Engineer: The target is a microcin J25-processing protein McjB C-terminal domain-containing protein from Alphaproteobacteria, possibly a single domain of it: MARLQSIRRRLRSAAGLDARQAAMIAEAAVLLSWYRAVVQFVPRTRLKHWLGDFVTPADPRVAIAMAPGTPEQAETAAYVRRAVASAARTPLFRGVCLPQAMAGRTMLKRRGIVTVMRFGAGPGKDKPLEAHAWLDAAGVKVTGYPVAPNLAEIACFL

The starting design is a 65-residue minibinder: DEEVREKFEELFAELEESAENGEPDEEAAREVAKLAAENDDELFSLMLGRLFNYRKSQRRRRRRR

Predicted complex (target, then binder):
Amino acid sequence: MARLQSIRRRLRSAAGLDARQAAMIAEAAVLLSWYRAVVQFVPRTRLKHWLGDFVTPADPRVAIAMAPGTPEQAETAAYVRRAVASAARTPLFRGVCLPQAMAGRTMLKRRGIVTVMRFGAGPGKDKPLEAHAWLDAAGVKVTGYPVAPNLAEIACFL
Amino acid sequence: DEEVREKFEELFAELEESAENGEPDEEAAREVAKLAAENDDELFSLMLGRLFNYRKSQRRRRRRR
């Protein structure tokens, strides 16, 4: 009984990318292309307005945004995670954590799900400081995970 | 403002030094973020530019000398 239900669930997934996931991958690809261009061409003095509302990591609203969501919200966030990851498999977007977090945040905000974009800095390989951005929503690790344990978290955006 | 910029550079240097030792200074990191948040977009943009580079970040500045 349980084995047959598990097999059926896997066959449904393997029968093809569902239409929702396919549409979300296309959405993610468009947003990744857009935010990659924004990060490259928008003057840095205006880039702040594209990241959302700055808060310190100790701000209580960060903990609220990190809290688990409803099962439906978590499912939606997982769809966004997979969509951004799938779209980011191309070399154009590989290794660019900020556009990925921005794309994921936009997709989640369009779906009414609270997010927090988090920024940390830690030791780099050939430089003193290397930064990383990651995104959380509804208890789901949406983009930028895993995060290195030796990062100092410096800023969040809601 | 020159005084705020100078304090930012000092704190950022402390963060860089502690990160090189493997244990980035969280207090310095929070202070850098606070300075950026309390000042205009120029200082915030400087912080972002140093933390995130989508080009050859290592070559855009000379270390030492």
């Amino acid at each position: 009984m349980a084995r047959l239900q598990s097999i059926r669930r896997r066959l449904r997934s393997a029968a093809g990318l569902d239409a929702r996931q396919a549409a979300m991958i296309a959405e993610a690809a468009v947003l990744l292309s857009w935010y990659r261009a924004v990060v490259q061409f928008v003057p840095r003095t205006r880039l702040k307005h594209w990241l959302g509302d700055f808060v310190t990591p100790a701000d209580p609203r960060v903990a609220i945004a990190m809290a688990p969501g409803t099962p439906e919200q978590a499912e939606t966030a997982a769809y966004v995670r997979r969509a951004v990851a799938s779209a980011a498999r191309t070399p154009l977007f590989r290794g660019v954590c900020l556009p990925q977090a921005m794309a994921g945040r936009t997709m989640l905000k369009r779906r009414g799900i609270v997010t927090v974009m988090r920024f940390g800095a830690g030791p780099g390989k050939d430089k003193p400081l290397e930064a990383h951005a990651w995104l959380d929503a509804a208890g789901v690790k949406v983009t930028g995970y895993p995060v290195a344990p030796n990062l100092a978290e410096i800023a969040c955006f809601l | 403002d020159e005084e705020v910029r100078e304090k930012f550079e000092e704190l950022f240097a402390e963060l860089e030094e502690s990160a090189e030792n493997g244990e980035p200074d969280e207090e310095a990191a929070r202070e850098v973020a606070k300075l950026a948040a309390e000042n205009d977009d120029e200082l915030f943009s400087l912080m972002l530019g140093r933390l995130f580079n989508y080009r050859k970040s290592q070559r855009r500045r000379r270390r030492r000398r």

How does it sit?

Analyst: Every structure here is computed, and every effect rests on a prediction model's interface score, not on measurement. The binder's first helix lies against the target loop carrying Pro128 and Leu129, and its second covers target Phe54 and Ile154. From the third, Phe44 and Phe52 meet largely hydrophobic patches, while Asp41 forms a salt bridge with target Lys48. This design is our first reference.

Engineer: What do p.Phe12Arg and p.Tyr54Gln do together?

Analyst: Binder Phe12 rests on target Leu129, while binder Tyr54 has no steady partner. The pair underperforms in silico. No reliable pose emerges, so lost hydrophobic cover on that leucine is only a possible cause.

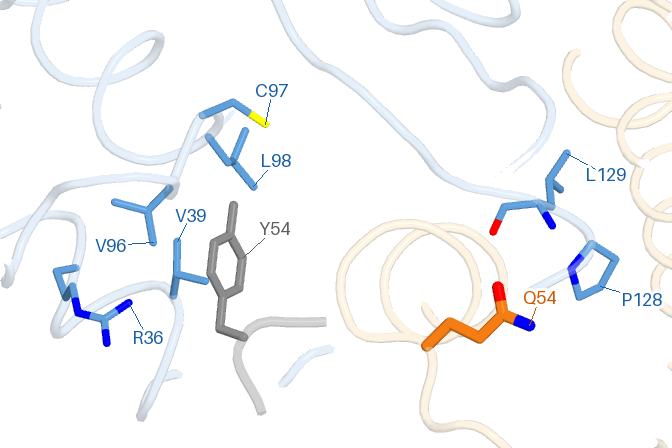
The p.Tyr54Gln swap overlaid on the reference pose near target Val39 and Pro128, with the old side chain gray, the new one orange and target residues blue. Dashes in these pictures mark polar contacts in a single prediction; a bond that most other predictions lack is treated as absent in the text.

Engineer: And p.Phe52Trp?

Analyst: Binder Phe52 touches target Cys97, Phe119 and Ala131. The variant is about level with the reference and is not kept. Its placement is uncertain, leaving the larger ring's fit unknown.

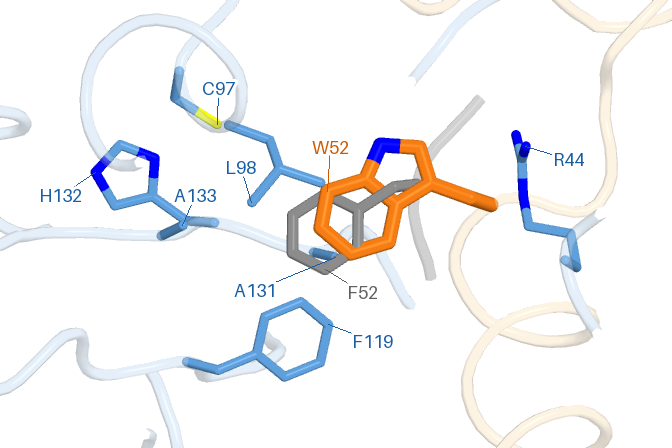
The p.Phe52Trp swap near target Cys97, Phe119 and Ala131.

Engineer: What about p.Glu16Phe with p.Ala29Tyr?

Analyst: Binder Glu16 lies on target Pro128 and Leu129, and binder Ala29 on target Ile154. This step is inferior by the score. Tyrosine may crowd a space suited to alanine, but there is no dependable pose, and neither swap is isolated.

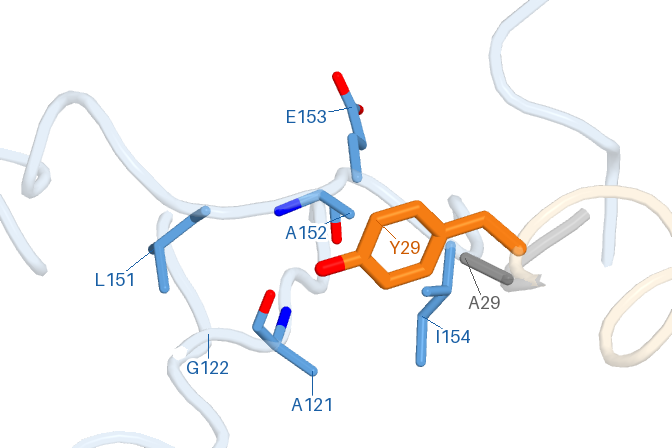
The p.Ala29Tyr swap overlaid on the reference pose near target Ala152 and Ile154.

Engineer: How does p.Phe52Tyr fare?

Analyst: It adds a hydroxyl to the ring facing target Phe119, and it underperforms in silico. Burying a polar group may be costly there, though the pose is too uncertain to confirm that.

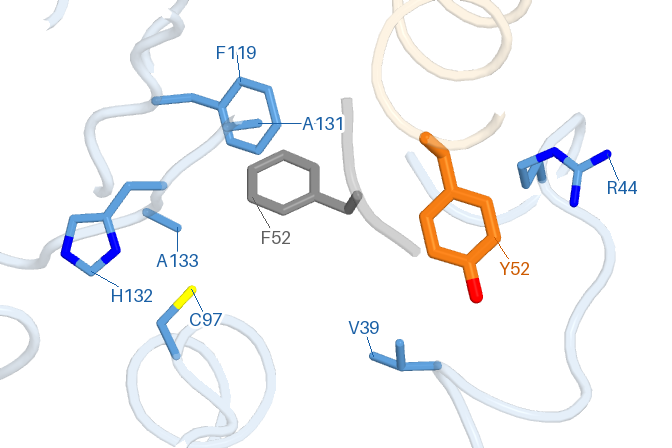
The p.Phe52Tyr swap near target Cys97 and Phe119.

Engineer: Take p.Leu51Ile, p.Phe52Ile and p.Gln58Trp together.

Analyst: Binder Leu51 contacts target Leu129, Ala131 and Ile154, beside binder Phe52's patch; Gln58, in the binder's tail, has no stable contact. The result is inferior by the score, so the starting design remains the reference. Beta-branched side chains may fit this helix poorly, but no trustworthy pose supports an explanation.

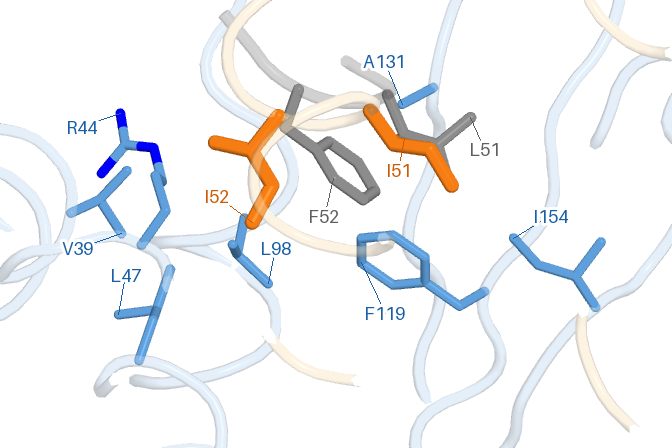
The p.Leu51Ile and p.Phe52Ile swaps near target Phe119, Ala131 and Ile154.

Engineer: What comes of p.Ala37Arg, p.Ser45Gly and p.Gly49Ser?

Analyst: Binder Ala37 touches target Phe54. Binder Ser45 hydrogen-bonds to the backbone of target Arg44 and Thr45, and binder Gly49 grazes that arginine. The trio outperforms in silico and becomes the reference. The new Arg37 spans target Phe54 and Thr56, while binder Gly45 and Ser49 make only glancing contact. Binder Ala36 and Leu48 gain packing on target Phe54 and Arg44, respectively. Broader packing may outweigh the lost hydrogen bonding.

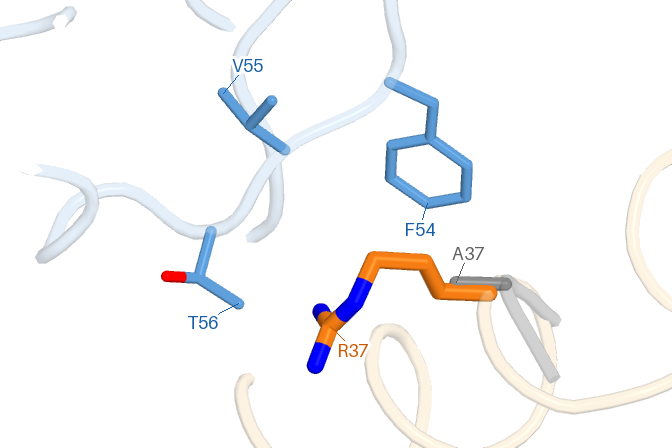
The p.Ala37Arg swap near target Phe54, Val55 and Thr56.

Engineer: And p.Leu48Met?

Analyst: Leu48, in the binder's third helix, meets target Arg44, Leu47 and Phe119. Methionine is superior by the score and is carried forward. It retains target Arg44 and Phe119, while binder Phe52 loses target Leu98. The contacts do not explain the gain; perhaps the flexible, unbranched chain fits more easily.

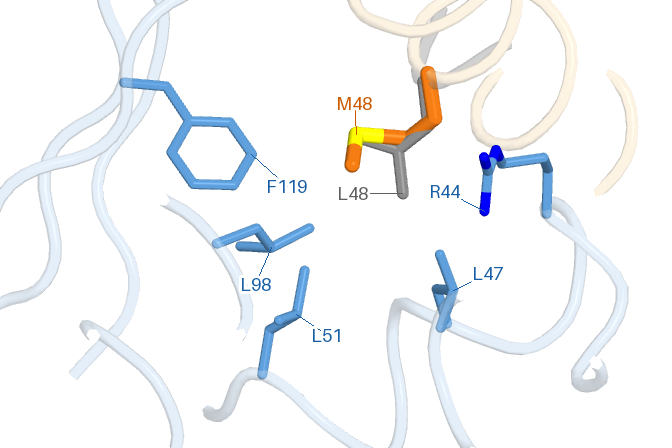
The p.Leu48Met swap near target Arg44, Leu47 and Phe119.

Engineer: What about p.Glu20Arg, p.Ala33Ser and p.Lys56Leu?

Analyst: Binder Glu20 rests on target Pro128, binder Ala33 on target Phe54 and Ile154, and binder Lys56 has no steady partner. This step outperforms in silico by a wide margin and becomes the reference. Ser33 now hydrogen-bonds to the backbone of target Ile154, Leu56 meets target Gln40 with packing and a backbone hydrogen bond, and Arg20 only brushes target Pro128. Binder Val32 and Met47 also settle onto target Ile154, and binder Phe52 regains target Leu98. A small hydroxyl plausibly satisfies the strand's backbone while letting the helices sit close, though the credit belongs to the trio.

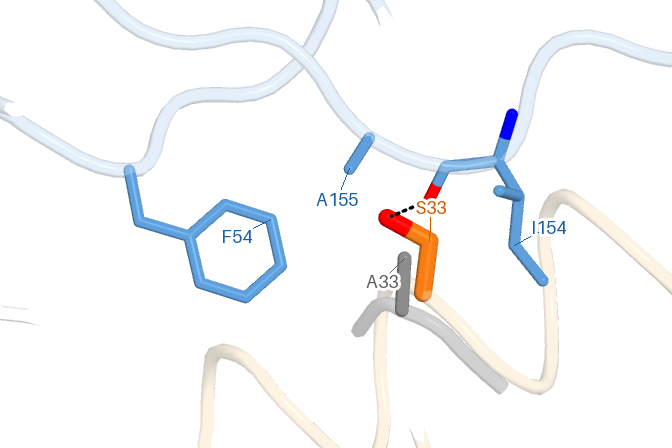
The p.Ala33Ser swap near target Phe54, Ile154 and Ala155.

Engineer: How does p.Pro24Ala do?

Analyst: Pro24, in the loop after the binder's first helix, lies against target Asn150, Leu151 and Ala152. The swap underperforms in silico. Alanine merely skims that surface, suggesting that proline's ring supplies packing, loop rigidity or both.

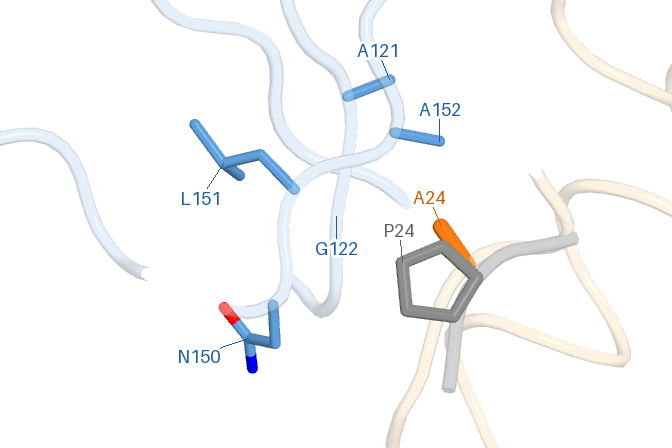
The p.Pro24Ala swap near target Asn150, Leu151 and Ala152.

Engineer: What happens with p.Phe52Trp and p.Asn53Gly?

Analyst: Binder Phe52 now touches target Leu98, Phe119 and Ala131, and binder Asn53 grazes target Arg44 and Lys127. The pair is superior by the score, and both swaps stay. Trp52 keeps those partners and adds target Cys97, His132 and Ala133; binder Gly53 has no steady contact. The larger ring seems to fill the patch more fully. Since tryptophan alone makes little difference in the starting design, any benefit may depend on the glycine or the intervening swaps.

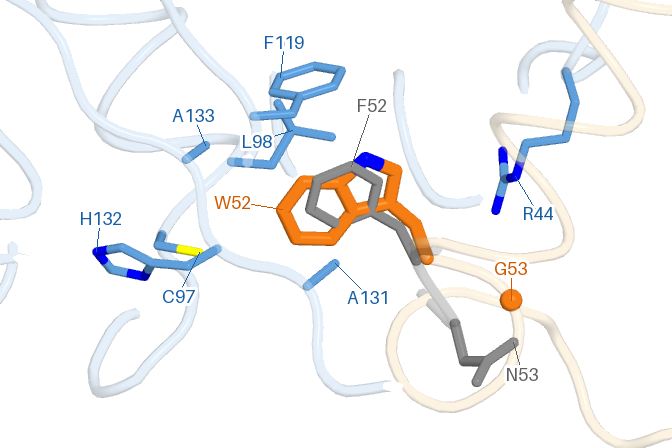
The p.Phe52Trp and p.Asn53Gly swaps near target Cys97, Phe119 and His132.

Engineer: And p.Arg37Lys, p.Gly45Phe and p.Trp52Phe?

Analyst: Binder Arg37 covers target Phe54 through Thr56, binder Gly45 skims target Arg44 and Thr45, and the tryptophan fills the patch just described. This step is far inferior by the score. Lys37 hydrogen-bonds to target Phe54's backbone and Phe45 leans on target Arg44 and Thr45, but binder Phe52 retains only target Leu98. Lost ring packing is a likely cause, perhaps worsened by bulk at binder position 45.

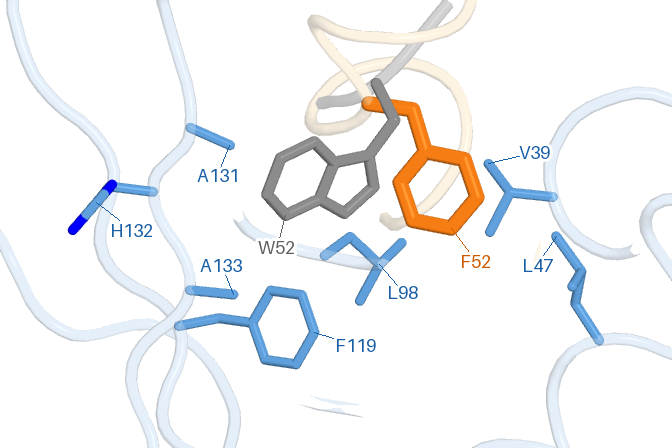
The p.Trp52Phe swap near target Leu98, Phe119 and Ala131.

Engineer: Consider p.Glu26Pro, p.Val32Ile and p.Asn39Gly.

Analyst: Binder Glu26 meets target Ala152, binder Val32 meets target Ile154, and binder Asn39 lacks a steady partner. The score is about unchanged, and the reference stands. The new proline and isoleucine touch those partners only lightly, and the glycine stays unengaged. A new hydrogen bond from binder Arg37 to target Phe54's backbone may offset the looser packing.

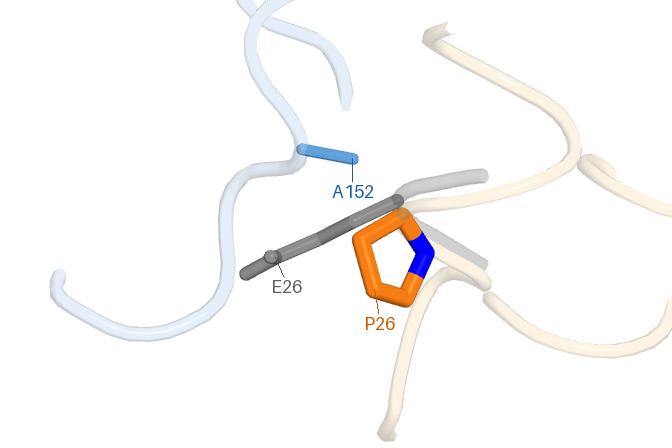
The p.Glu26Pro swap near target Ala152.

Engineer: What about p.Arg5Leu with p.Pro24Ala?

Analyst: Binder Arg5 has no stable contact, while the proline covers target Asn150 through Ala152. The pair underperforms heavily in silico. Leu5 is likewise unengaged, Ala24 keeps only target Ala152, and binder Val32 and Met47 leave target Ile154. This fits the earlier cost of removing the proline, although the leucine could contribute.

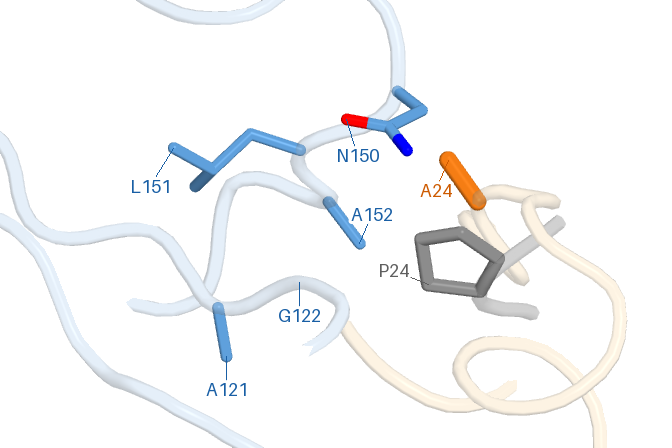
The p.Pro24Ala swap near target Gly122, Asn150 and Ala152.

Engineer: And p.Glu10Asp?

Analyst: Glu10, in the binder's first helix, has no lasting target contact. The variant roughly ties the reference and is not kept. Aspartate finds no partner either and preserves the charge, which probably explains the tie.

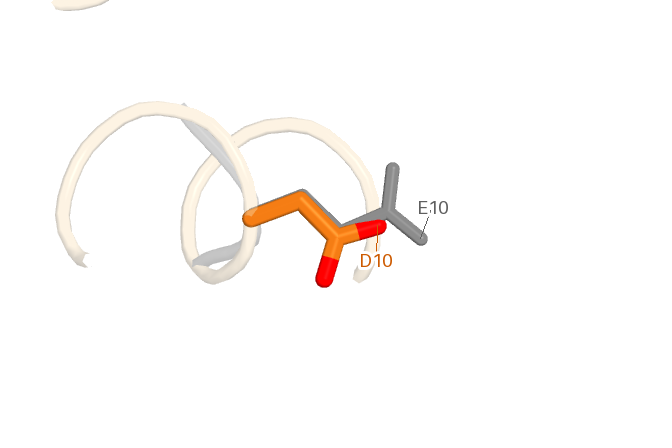
The p.Glu10Asp swap, with no target residue close enough to draw.

Engineer: How do p.Ser33Arg, p.Leu51Val and p.Leu56Phe fare?

Analyst: Binder Ser33 bonds to target Ile154's backbone, binder Leu51 touches target Ala131 and Ile154, and binder Leu56 now only grazes target Arg44. By the score, this step is far inferior. Arg33 spreads across target Phe54, Pro57, Ile154 and Ala155, bonding instead to target Glu153's backbone. Val51 trades target Ile154 for Leu129 and gains a backbone hydrogen bond with target Ala131, while Phe56 brushes target Val39. Binder Ala29 and Val32 also lose target Ile154, so the new contacts may come at the expense of close packing there.

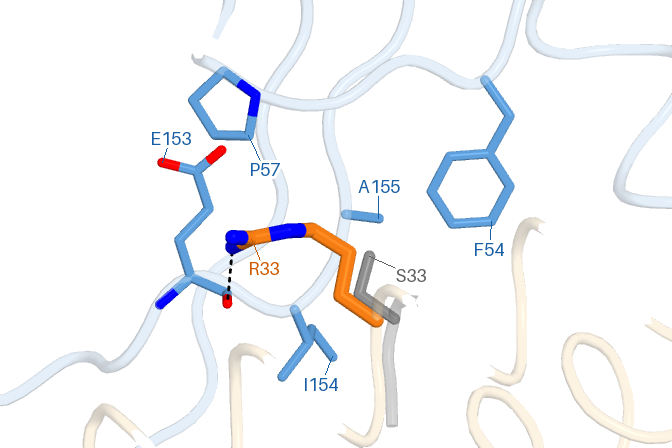
The p.Ser33Arg swap near target Phe54, Glu153 and Ile154.

Engineer: What do p.Glu26Lys and p.Met47Leu do?

Analyst: Binder Glu26 rests on target Ala152, and binder Met47 bridges target Phe54 and Ile154. The pair underperforms in silico. Lysine keeps the alanine contact, but leucine reaches only target Ile154. Shorter reach may be responsible, though the charge reversal cannot be excluded.

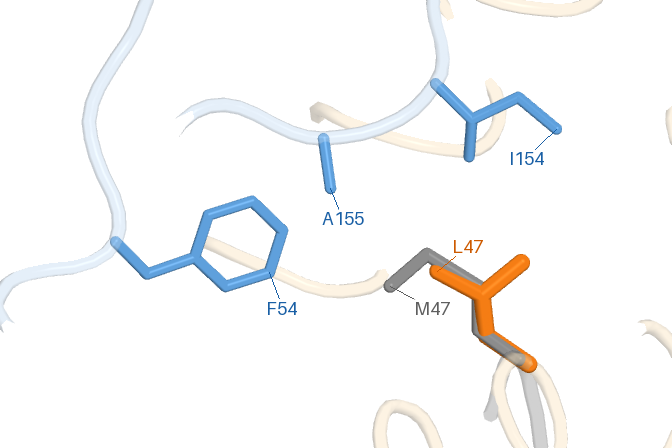
The p.Met47Leu swap near target Phe54 and Ile154.

Engineer: Which design comes out best overall?

Analyst: It carries p.Glu20Arg, p.Ala33Ser, p.Ala37Arg, p.Ser45Gly, p.Leu48Met, p.Gly49Ser, p.Phe52Trp, p.Asn53Gly and p.Lys56Leu. It is far superior to the start by the score, with a confidently predicted interface. Its sequence is: DEEVREKFEELFAELEESARNGEPDEEAAREVSKLARENDDELFGLMMSRLWGYRLSQRRRRRRR

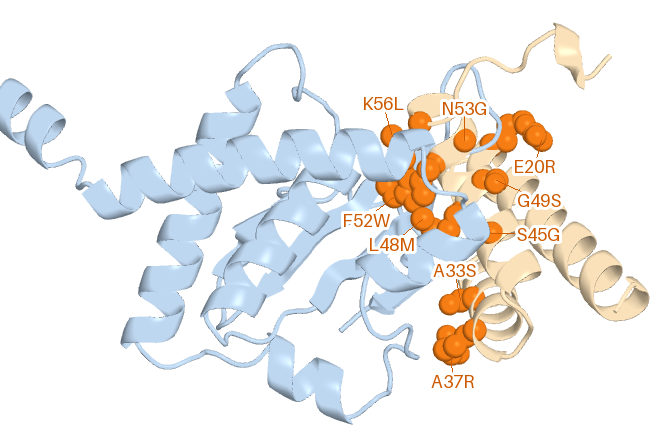
The final complex, with the target pale blue, the binder pale orange and side chains that differ from the start as orange spheres.

Engineer: So what does this target want from a binder?

Analyst: The predictions favor close hydrophobic packing around target Phe54, Phe119 and Ile154. On the binder, that means a large aromatic at 52, tryptophan in this setting, flexible methionines at 47 and 48, and proline at 24. They also favor a small hydrogen-bond donor at 33 and a long side chain at 37. Binder Phe12, Phe44, Leu51 and the Asp41 salt bridge round out the modelled interface.

Single swaps support binder Pro24 and Met48 and argue against tyrosine at 52; the other preferences come from combinations and are less certain. With that caution, the predictions favor avoiding bulk at binder positions 29, 33 and 45, beta-branching at 51 and 52, and extra contacts gained by pulling away from target Ile154.